# Fitting a minibinder to a phage tail assembly protein

A surface that mixes hydrocarbon side chains with charged groups poses a double problem. A binder must fit the nonpolar parts closely enough to displace water, while giving any polar group it buries a new partner. The target here, a phage tail assembly protein from the Rhizobium/Agrobacterium group, presents such a surface across several helices and loops.

The target sequence, possibly a single domain, is: MATVTVKKGATPSEEIVDDANRVVFETDKRGRRIGFRKMSMSMRRRLFKILSAEAGSKVQYVGLAAVAVCVTQINDDPISFPQTESEIDFLIDRLDDDGFEAVGAGMKKHFKIGETSGKVADEAKN

The starting minibinder has 63 residues: SSMEKLKEDFKYFVEGLTREQLITMKAMVENQRAKLIAAGEEENRFDVELANAQIKIVEELLQ

Predicted structure:
Amino acid sequence: MATVTVKKGATPSEEIVDDANRVVFETDKRGRRIGFRKMSMSMRRRLFKILSAEAGSKVQYVGLAAVAVCVTQINDDPISFPQTESEIDFLIDRLDDDGFEAVGAGMKKHFKIGETSGKVADEAKN
Amino acid sequence: SSMEKLKEDFKYFVEGLTREQLITMKAMVENQRAKLIAAGEEENRFDVELANAQIKIVEELLQ
């Protein structure tokens, strides 16, 4: 296979990309079925580039953007990875608080994100 | 609270960044904070406080 020839950086990522692209679903409080996947390192870098290129005016929302770009589907509407800050903003607004709450809880449940040492420990809590 | 959720989501993203990216992220948040203050600190108080928290999160990761 072509991807096997670029092993350590690429070949495992072909198999891992399939697992990382595994879509899970949660229903938000408004009844929307939201599909999402785990954020990969490549997605994180793509998002970082978008925000850096646009002078970082939306940098404070990168956490919301990071969660939002993991969303692959809202009900039966497929969602592509946003290409601009405006597309990110539109998706964030569409998800709303209810969508983000469902995805956030789903990230913890399906991918163990935020469960390790308590949710507030790193914020100066012991 | 919405402040706590925003901090948690921000931390989720930045924990995966390299040291150089963390340094860049801190600079971008600091610049945004300065813009918010110049535009009207009281009107932008929530976002200024969020920026302060985000800078602290990045500083802790850089230690």

All structures and binding outcomes here come from a predictive model, and none is measured in an experiment.

At the start, the binder's first helix meets the target through L6, E8, D9, F10, Y12 and F13. Its loop residue L17 and second helix lie against target F48, with that helix continuing past target V59. The third helix reaches target Q60. Each round mutates the best design so far, called the parent sequence.

## Round 1: K7H+D47W

The predicted verdict on K7H+D47W is that it is inconsequential. Binder position 7, in the first helix, has no lasting contact as lysine or histidine. In the third helix, W47 keeps the aspartate's backbone hydrogen bond to target Q60 and also rests against Q60 and Y61. The added contact brings no evident gain, and neither mutation is kept.

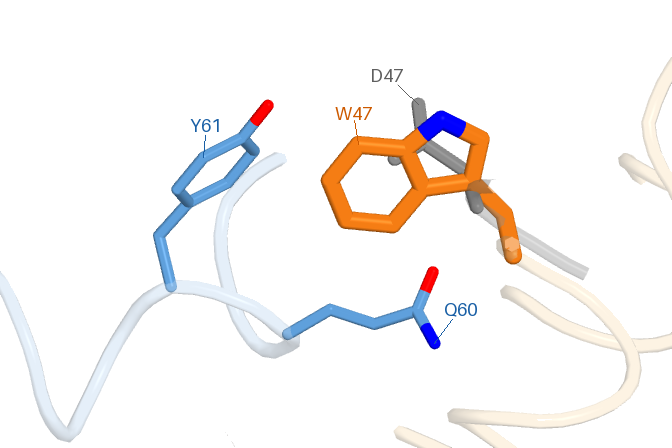
D47W beside target Q60 and Y61, with the old side chain gray, the new one orange and target residues blue. Each close-up shows one of several predicted models, with close polar atoms joined by dashes; a bond that most other predictions lack is treated as absent in the text.

## Round 2: D9N

Swap in D9N and the design ends up a stronger predicted binder. The first-helix aspartate lies against target G63 and V67, whereas asparagine touches only G63, and binder Q54 loses a hydrogen bond to target Q60. These contacts do not explain the gain, but a neutral amide may cost less to bury here than a carboxylate. D9N enters the parent sequence.

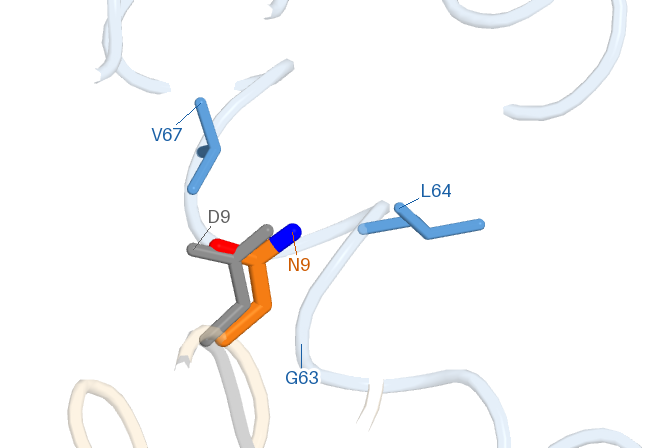
D9N with target G63, L64 and V67.

## Round 3: Q21I

The Q21I mutation seems to hurt predicted binding badly. Binder Q21, in the second helix, leans on target F48, and with isoleucine the model cannot place the binder reliably. A side chain branched close to the backbone may fit poorly where slender glutamine lies. Q21 stays.

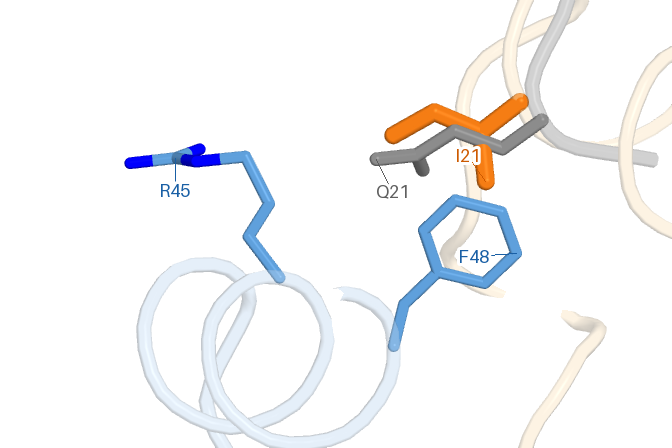
Q21I near target R45 and F48.

## Round 4: E15N

E15N is probably indistinguishable from the parent sequence in modelled affinity. Neither side chain at this first-helix position holds a contact with the target, which may be why removing the charge matters little. E15 is retained.

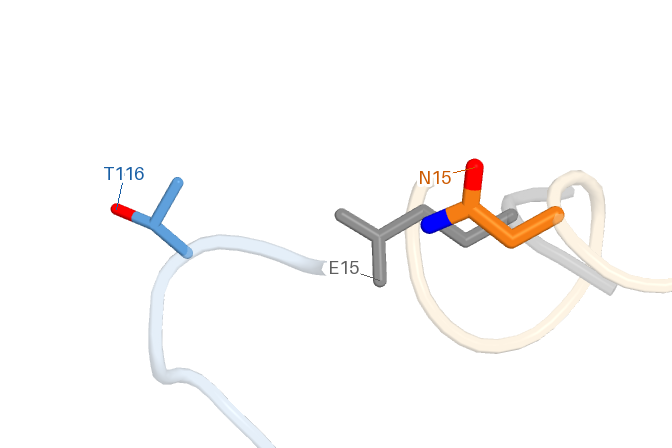
E15N with target T116.

## Round 5: F10Y

The expected effect of F10Y is that binding gets neither stronger nor weaker. Both rings sit against target V62 from the first helix, so the added hydroxyl appears tolerated but unused. The parent sequence stands.

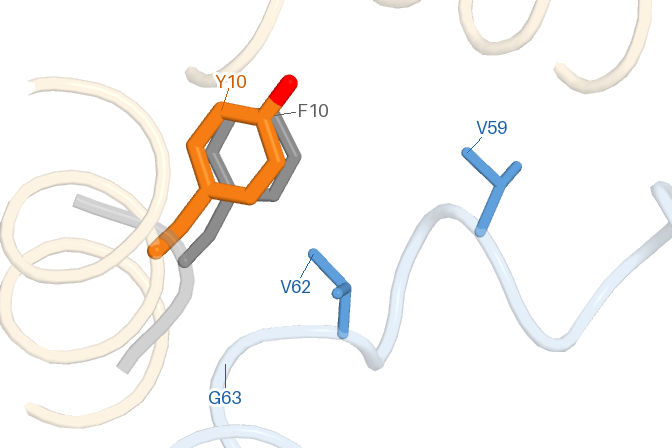
F10Y beside target V59, V62 and G63.

## Round 6: E8F

For E8F, the computed verdict is no appreciable change. Binder E8, in the first helix, gives up a salt bridge to target K108, and phenylalanine only grazes target G114. Salt bridges often contribute little when water competes for both charges, as may happen here. The mutation is dropped.

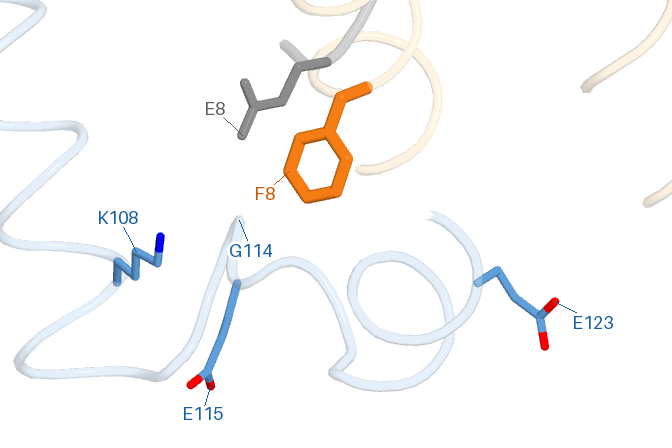
E8F with target K108, G114, E115 and E123.

## Round 7: F10H

Put in F10H and the binder is predicted to hold more tightly. Histidine keeps phenylalanine's contact with target V62, and the differences appear elsewhere. Binder N9 gains a hydrogen bond to the backbone of target G63, and binder L6 trades target Y61 for Q60 and G63. Binder F13 and M28 lose target A66 and V59, respectively.

Since the larger tyrosine makes no difference, histidine's smaller ring may let the first helix settle more favorably. F10H is carried forward with D9N.

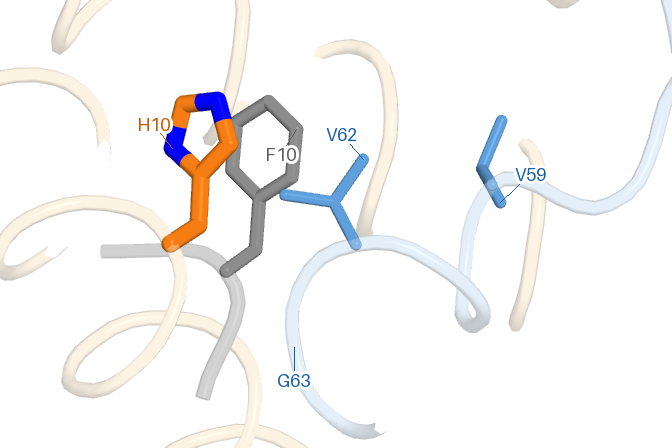
F10H beside target V59, V62 and G63.

## Round 8: L17M

L17M appears to do serious harm to modelled binding. From the loop after the first helix, binder L17 nestles against target R44 and F48, while the methionine variant has no dependable bound arrangement. Both residues are hydrophobic, which suggests that leucine's compact, less flexible shape matters. L17 stays.

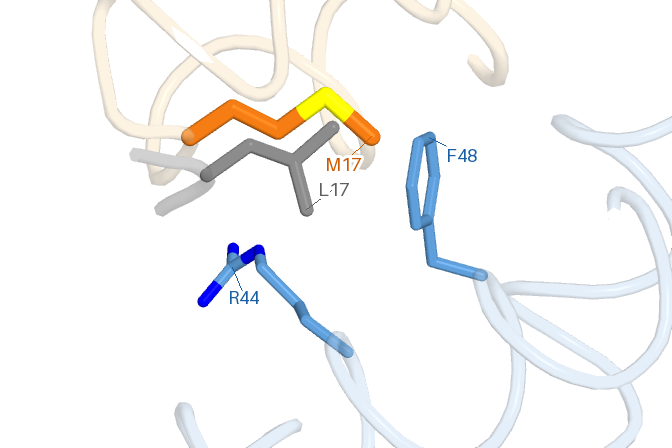
L17M with target R44 and F48.

## Round 9: E8V+F13T

The prediction flags E8V+F13T as probably far looser than the parent sequence. In the parent, binder E8 touches target G114, while F13 sits among target M39, R44, L47, F48, L51 and V62 and makes a backbone hydrogen bond to R44. With both first-helix mutations, the binder's placement becomes uncertain.

Threonine is probably too small and polar to replace that ring, though a contribution from E8V cannot be excluded. Neither is kept.

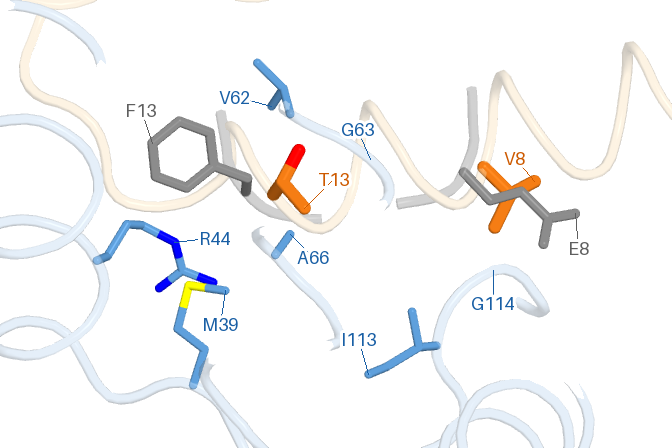
E8V+F13T laid onto the earlier design's pose, with target residues including M39, R44, V62 and G114.

## Round 10: Q21W

The likely effect of Q21W is that predicted binding gets much weaker. Glutamine's contact with target F48 again gives way to an unreliable complex. An aromatic neighbor does not guarantee ring stacking, and the results for isoleucine and tryptophan together suggest that this position suits a slim, polar side chain. Q21 remains.

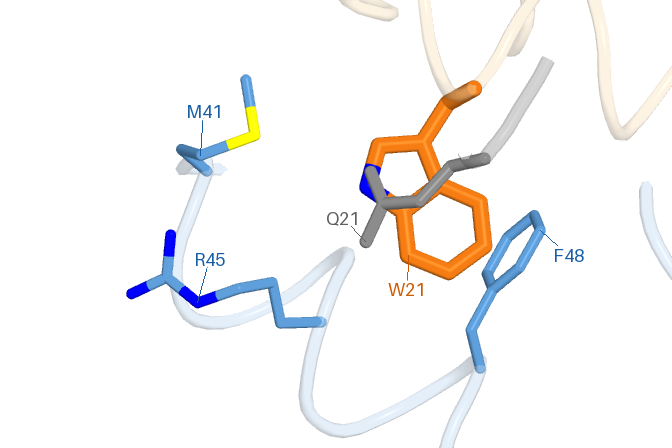
Q21W near target M41, R45 and F48.

## Round 11: Y12W

The model's verdict on Y12W is strongly detrimental. Binder Y12, in the first helix, touches target M39 and I113, hydrogen bonds to the M39 backbone and makes a backbone hydrogen bond to target R44. Tryptophan instead meets target A66 and V67, the binder shifts, and its N9 loses the hydrogen bond to target G63. The larger ring may not fit where tyrosine does, and the mutation is discarded.

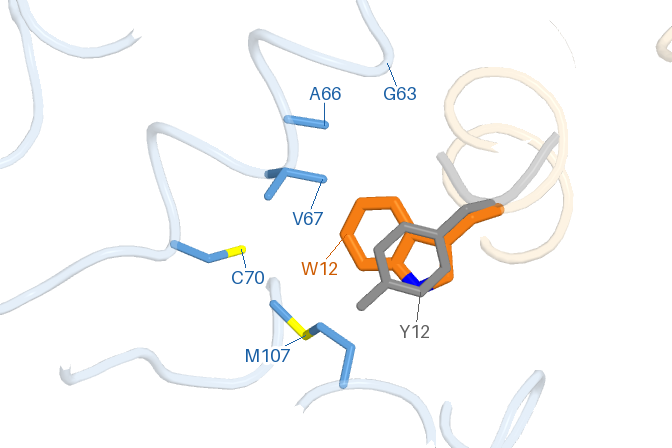
Y12W with the old binder laid onto the new pose, near target G63, A66, V67, C70 and M107.

## Round 12: N9T

With N9T swapped in, the design ends up a weaker predicted binder. Threonine keeps the contacts that asparagine now makes with target G63 and V67, but lacks its hydrogen bond to the G63 backbone. The binder also moves, and its F13 loses target L51. Neutrality alone seems insufficient at position 9, where the amide's shape may also count. N9 stays.

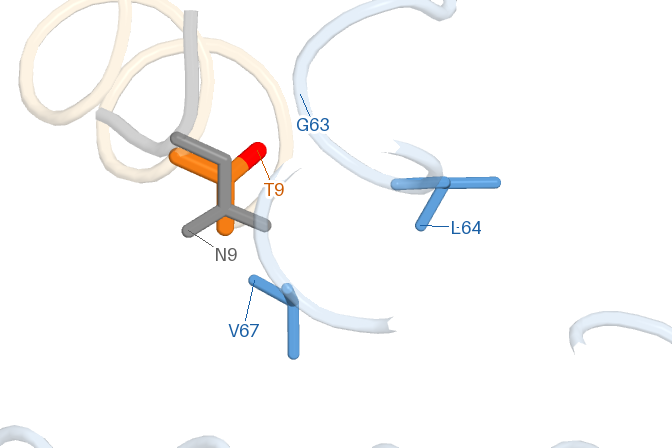
N9T with target G63, L64 and V67.

## Round 13: K5F

K5F seems to help computed binding. Lysine, early in the first helix, has no persistent partner, whereas phenylalanine reaches target L64, V67 and F100. Covering this hydrophobic patch plausibly explains the gain.

Among other adjustments, binder E8 recovers its salt bridge to target K108 and binder Y12 reaches target M107. Binder N9 loses its hydrogen bond to target G63, so that bond appears dispensable. K5F joins the parent sequence.

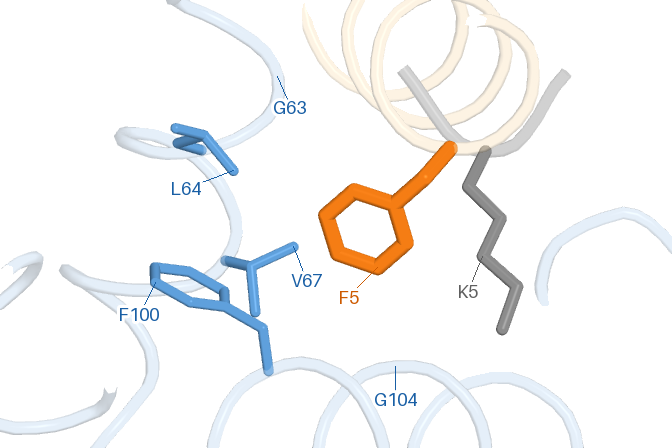
K5F among target G63, L64, V67, F100 and G104.

## Round 14: Y12E

Y12E comes out as probably level with the parent sequence in predicted affinity. Glutamate keeps only the contact with target I113, giving up tyrosine's interactions with M39, R44 and M107, while binder F13 gains target A66. The contacts do not explain why this costs so little. Taken with Y12W, it suggests that position 12 tolerates lost contacts better than added bulk. Y12 is retained.

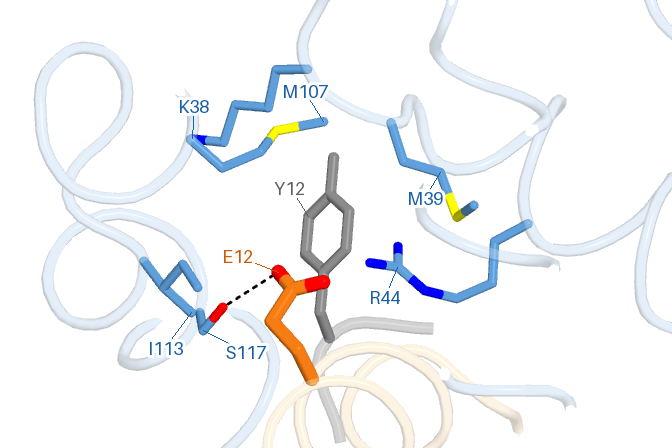
Y12E with target K38, M39, R44, M107, I113 and S117.

## Round 15: Q32T+D47T

The expected effect of Q32T+D47T is weaker binding. In the second helix, binder position 32 exchanges target S57 and Q60 for V59. In the third, T47 touches target V59 and hydrogen bonds to Q60, but loses the aspartate's hydrogen bond and packing with Y61. Binder L6 loses target Y61 too. Poorer coverage of that tyrosine may matter, although the mutations' effects cannot be separated. Both are dropped.

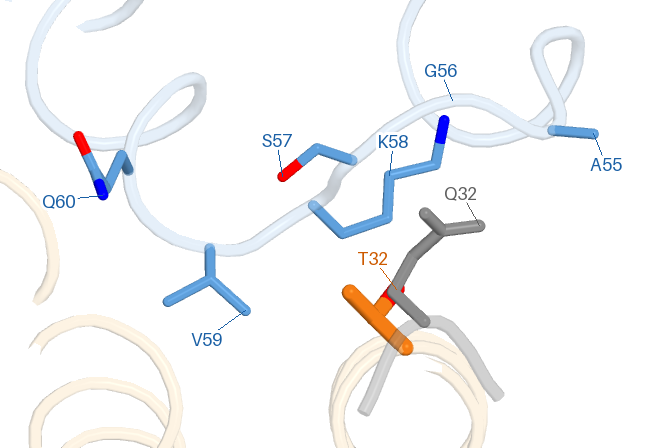
Q32T beside the target stretch from A55 to Q60.

## Round 16: L6E

On L6E, the predicted verdict is severely detrimental. Binder L6, in the first helix, fits against target Y61, G63 and L64, and glutamate leaves the model without a convincing complex. Burying a charge on this largely nonpolar surface is the probable cost. L6 stays.

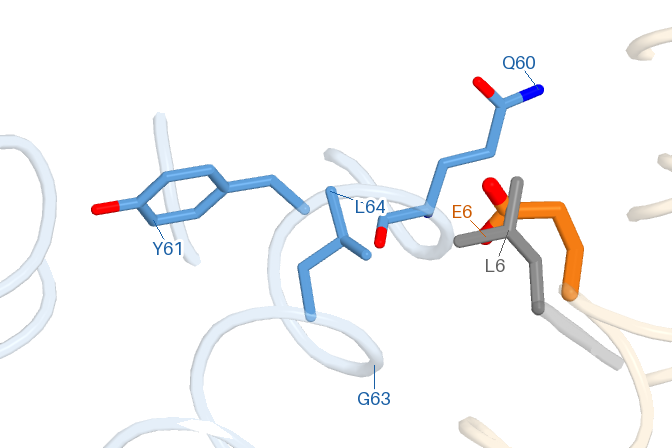
L6E with target Q60, Y61, G63 and L64.

## Round 17: F5K+Q54H

Introduce F5K+Q54H and the binder ends up far weaker in the model. Restoring lysine at position 5 removes the contacts with target L64, V67 and F100. In the third helix, binder Q54 hydrogen bonds to the backbone of target V59 and Q60, whereas histidine merely brushes those residues and V62. Round 13 suggests that losing F5 accounts for some of the decline, but the share due to Q54H is unknown. Neither is kept.

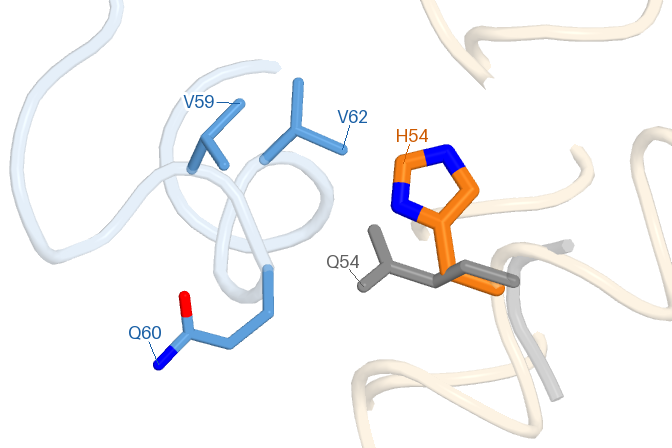
Q54H near target V59, Q60 and V62.

## Round 18: G16Y+M28V

G16Y+M28V seems to hurt predicted binding greatly. Binder G16, at the end of the first helix, skims target M41 and R44, and M28, in the second, lies against target S52 and V59. The variant cannot be positioned with any certainty. Tyrosine may crowd the interface, valine may lack methionine's reach, or both. The parent sequence stands.

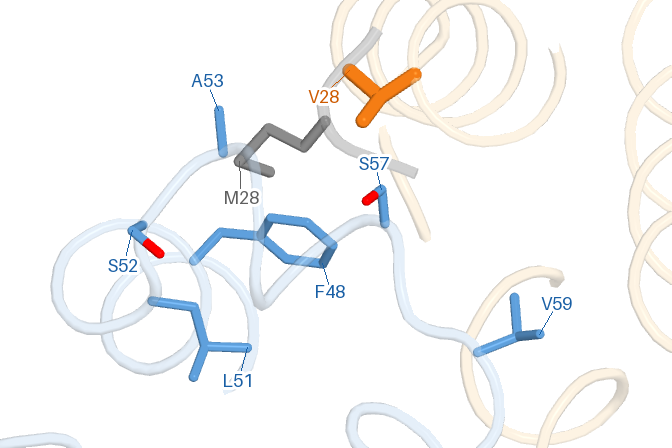
M28V with target F48, L51, S52, A53, S57 and V59.

## Round 19: V29A+Q54E

The prediction flags V29A+Q54E as probably tighter than the parent sequence. In the second helix, alanine gives up valine's contact with target V59. Binder E54 loses glutamine's hydrogen bonds to the backbone of target V59 and Q60, and only just reaches V62. Elsewhere, binder F5 gains target G104, while binder M25 and M28 leave target V59 and pick up F48 and L51, respectively.

Releasing the region around target V59 may let the second helix settle toward F48, but neither mutation can be credited alone. Both are carried forward.

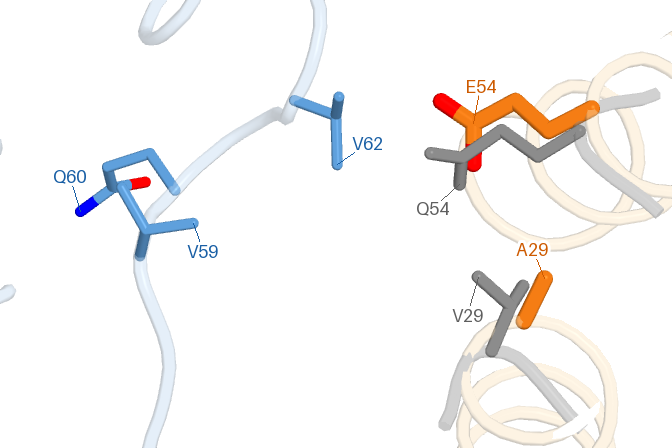
V29A+Q54E with target V59, Q60 and V62.

## The resulting design: K5F+D9N+F10H+V29A+Q54E

The best design overall has a confidently modelled interface and is predicted to bind far better than the starting one.

Its sequence is: SSMEFLKENHKYFVEGLTREQLITMKAMAENQRAKLIAAGEEENRFDVELANAEIKIVEELLQ

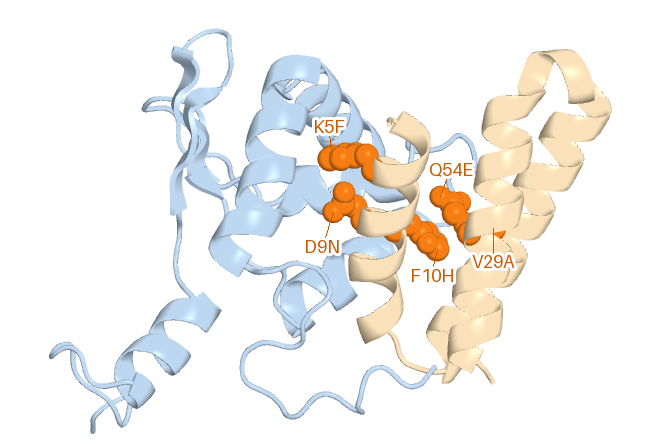
The whole final complex, with the target pale blue, the binder pale orange and side chains that differ from the start as orange spheres.

## What this target wants from a binder

The predictions favor a first helix that carries the interface with hydrophobic side chains. That means phenylalanine at binder position 5 for target L64, V67 and F100, and leucine at 6 for target Y61, G63 and L64. Binder F13 appears central among target M39, L47, F48 and V62, though it is never mutated alone. Between these anchors, the model prefers modest polar residues: asparagine over aspartate or threonine at 9, and histidine over larger rings at 10.

Around target F48, the predictions favor keeping binder L17 and Q21, with T24 and M25 adding contact. Binder D47 and L50 cover target Y61. A29 and E54 are favored as a pair despite making less direct contact, and the salt bridge from binder E8 appears optional.

The predictions argue against a negative charge at binder position 6, methionine at 17, bulky or branched hydrophobic residues at 21, and tryptophan at 12. Added hydrophobic bulk is favored where it reaches an available nonpolar patch, as at position 5, and is risky where the existing side chain already seems to fit.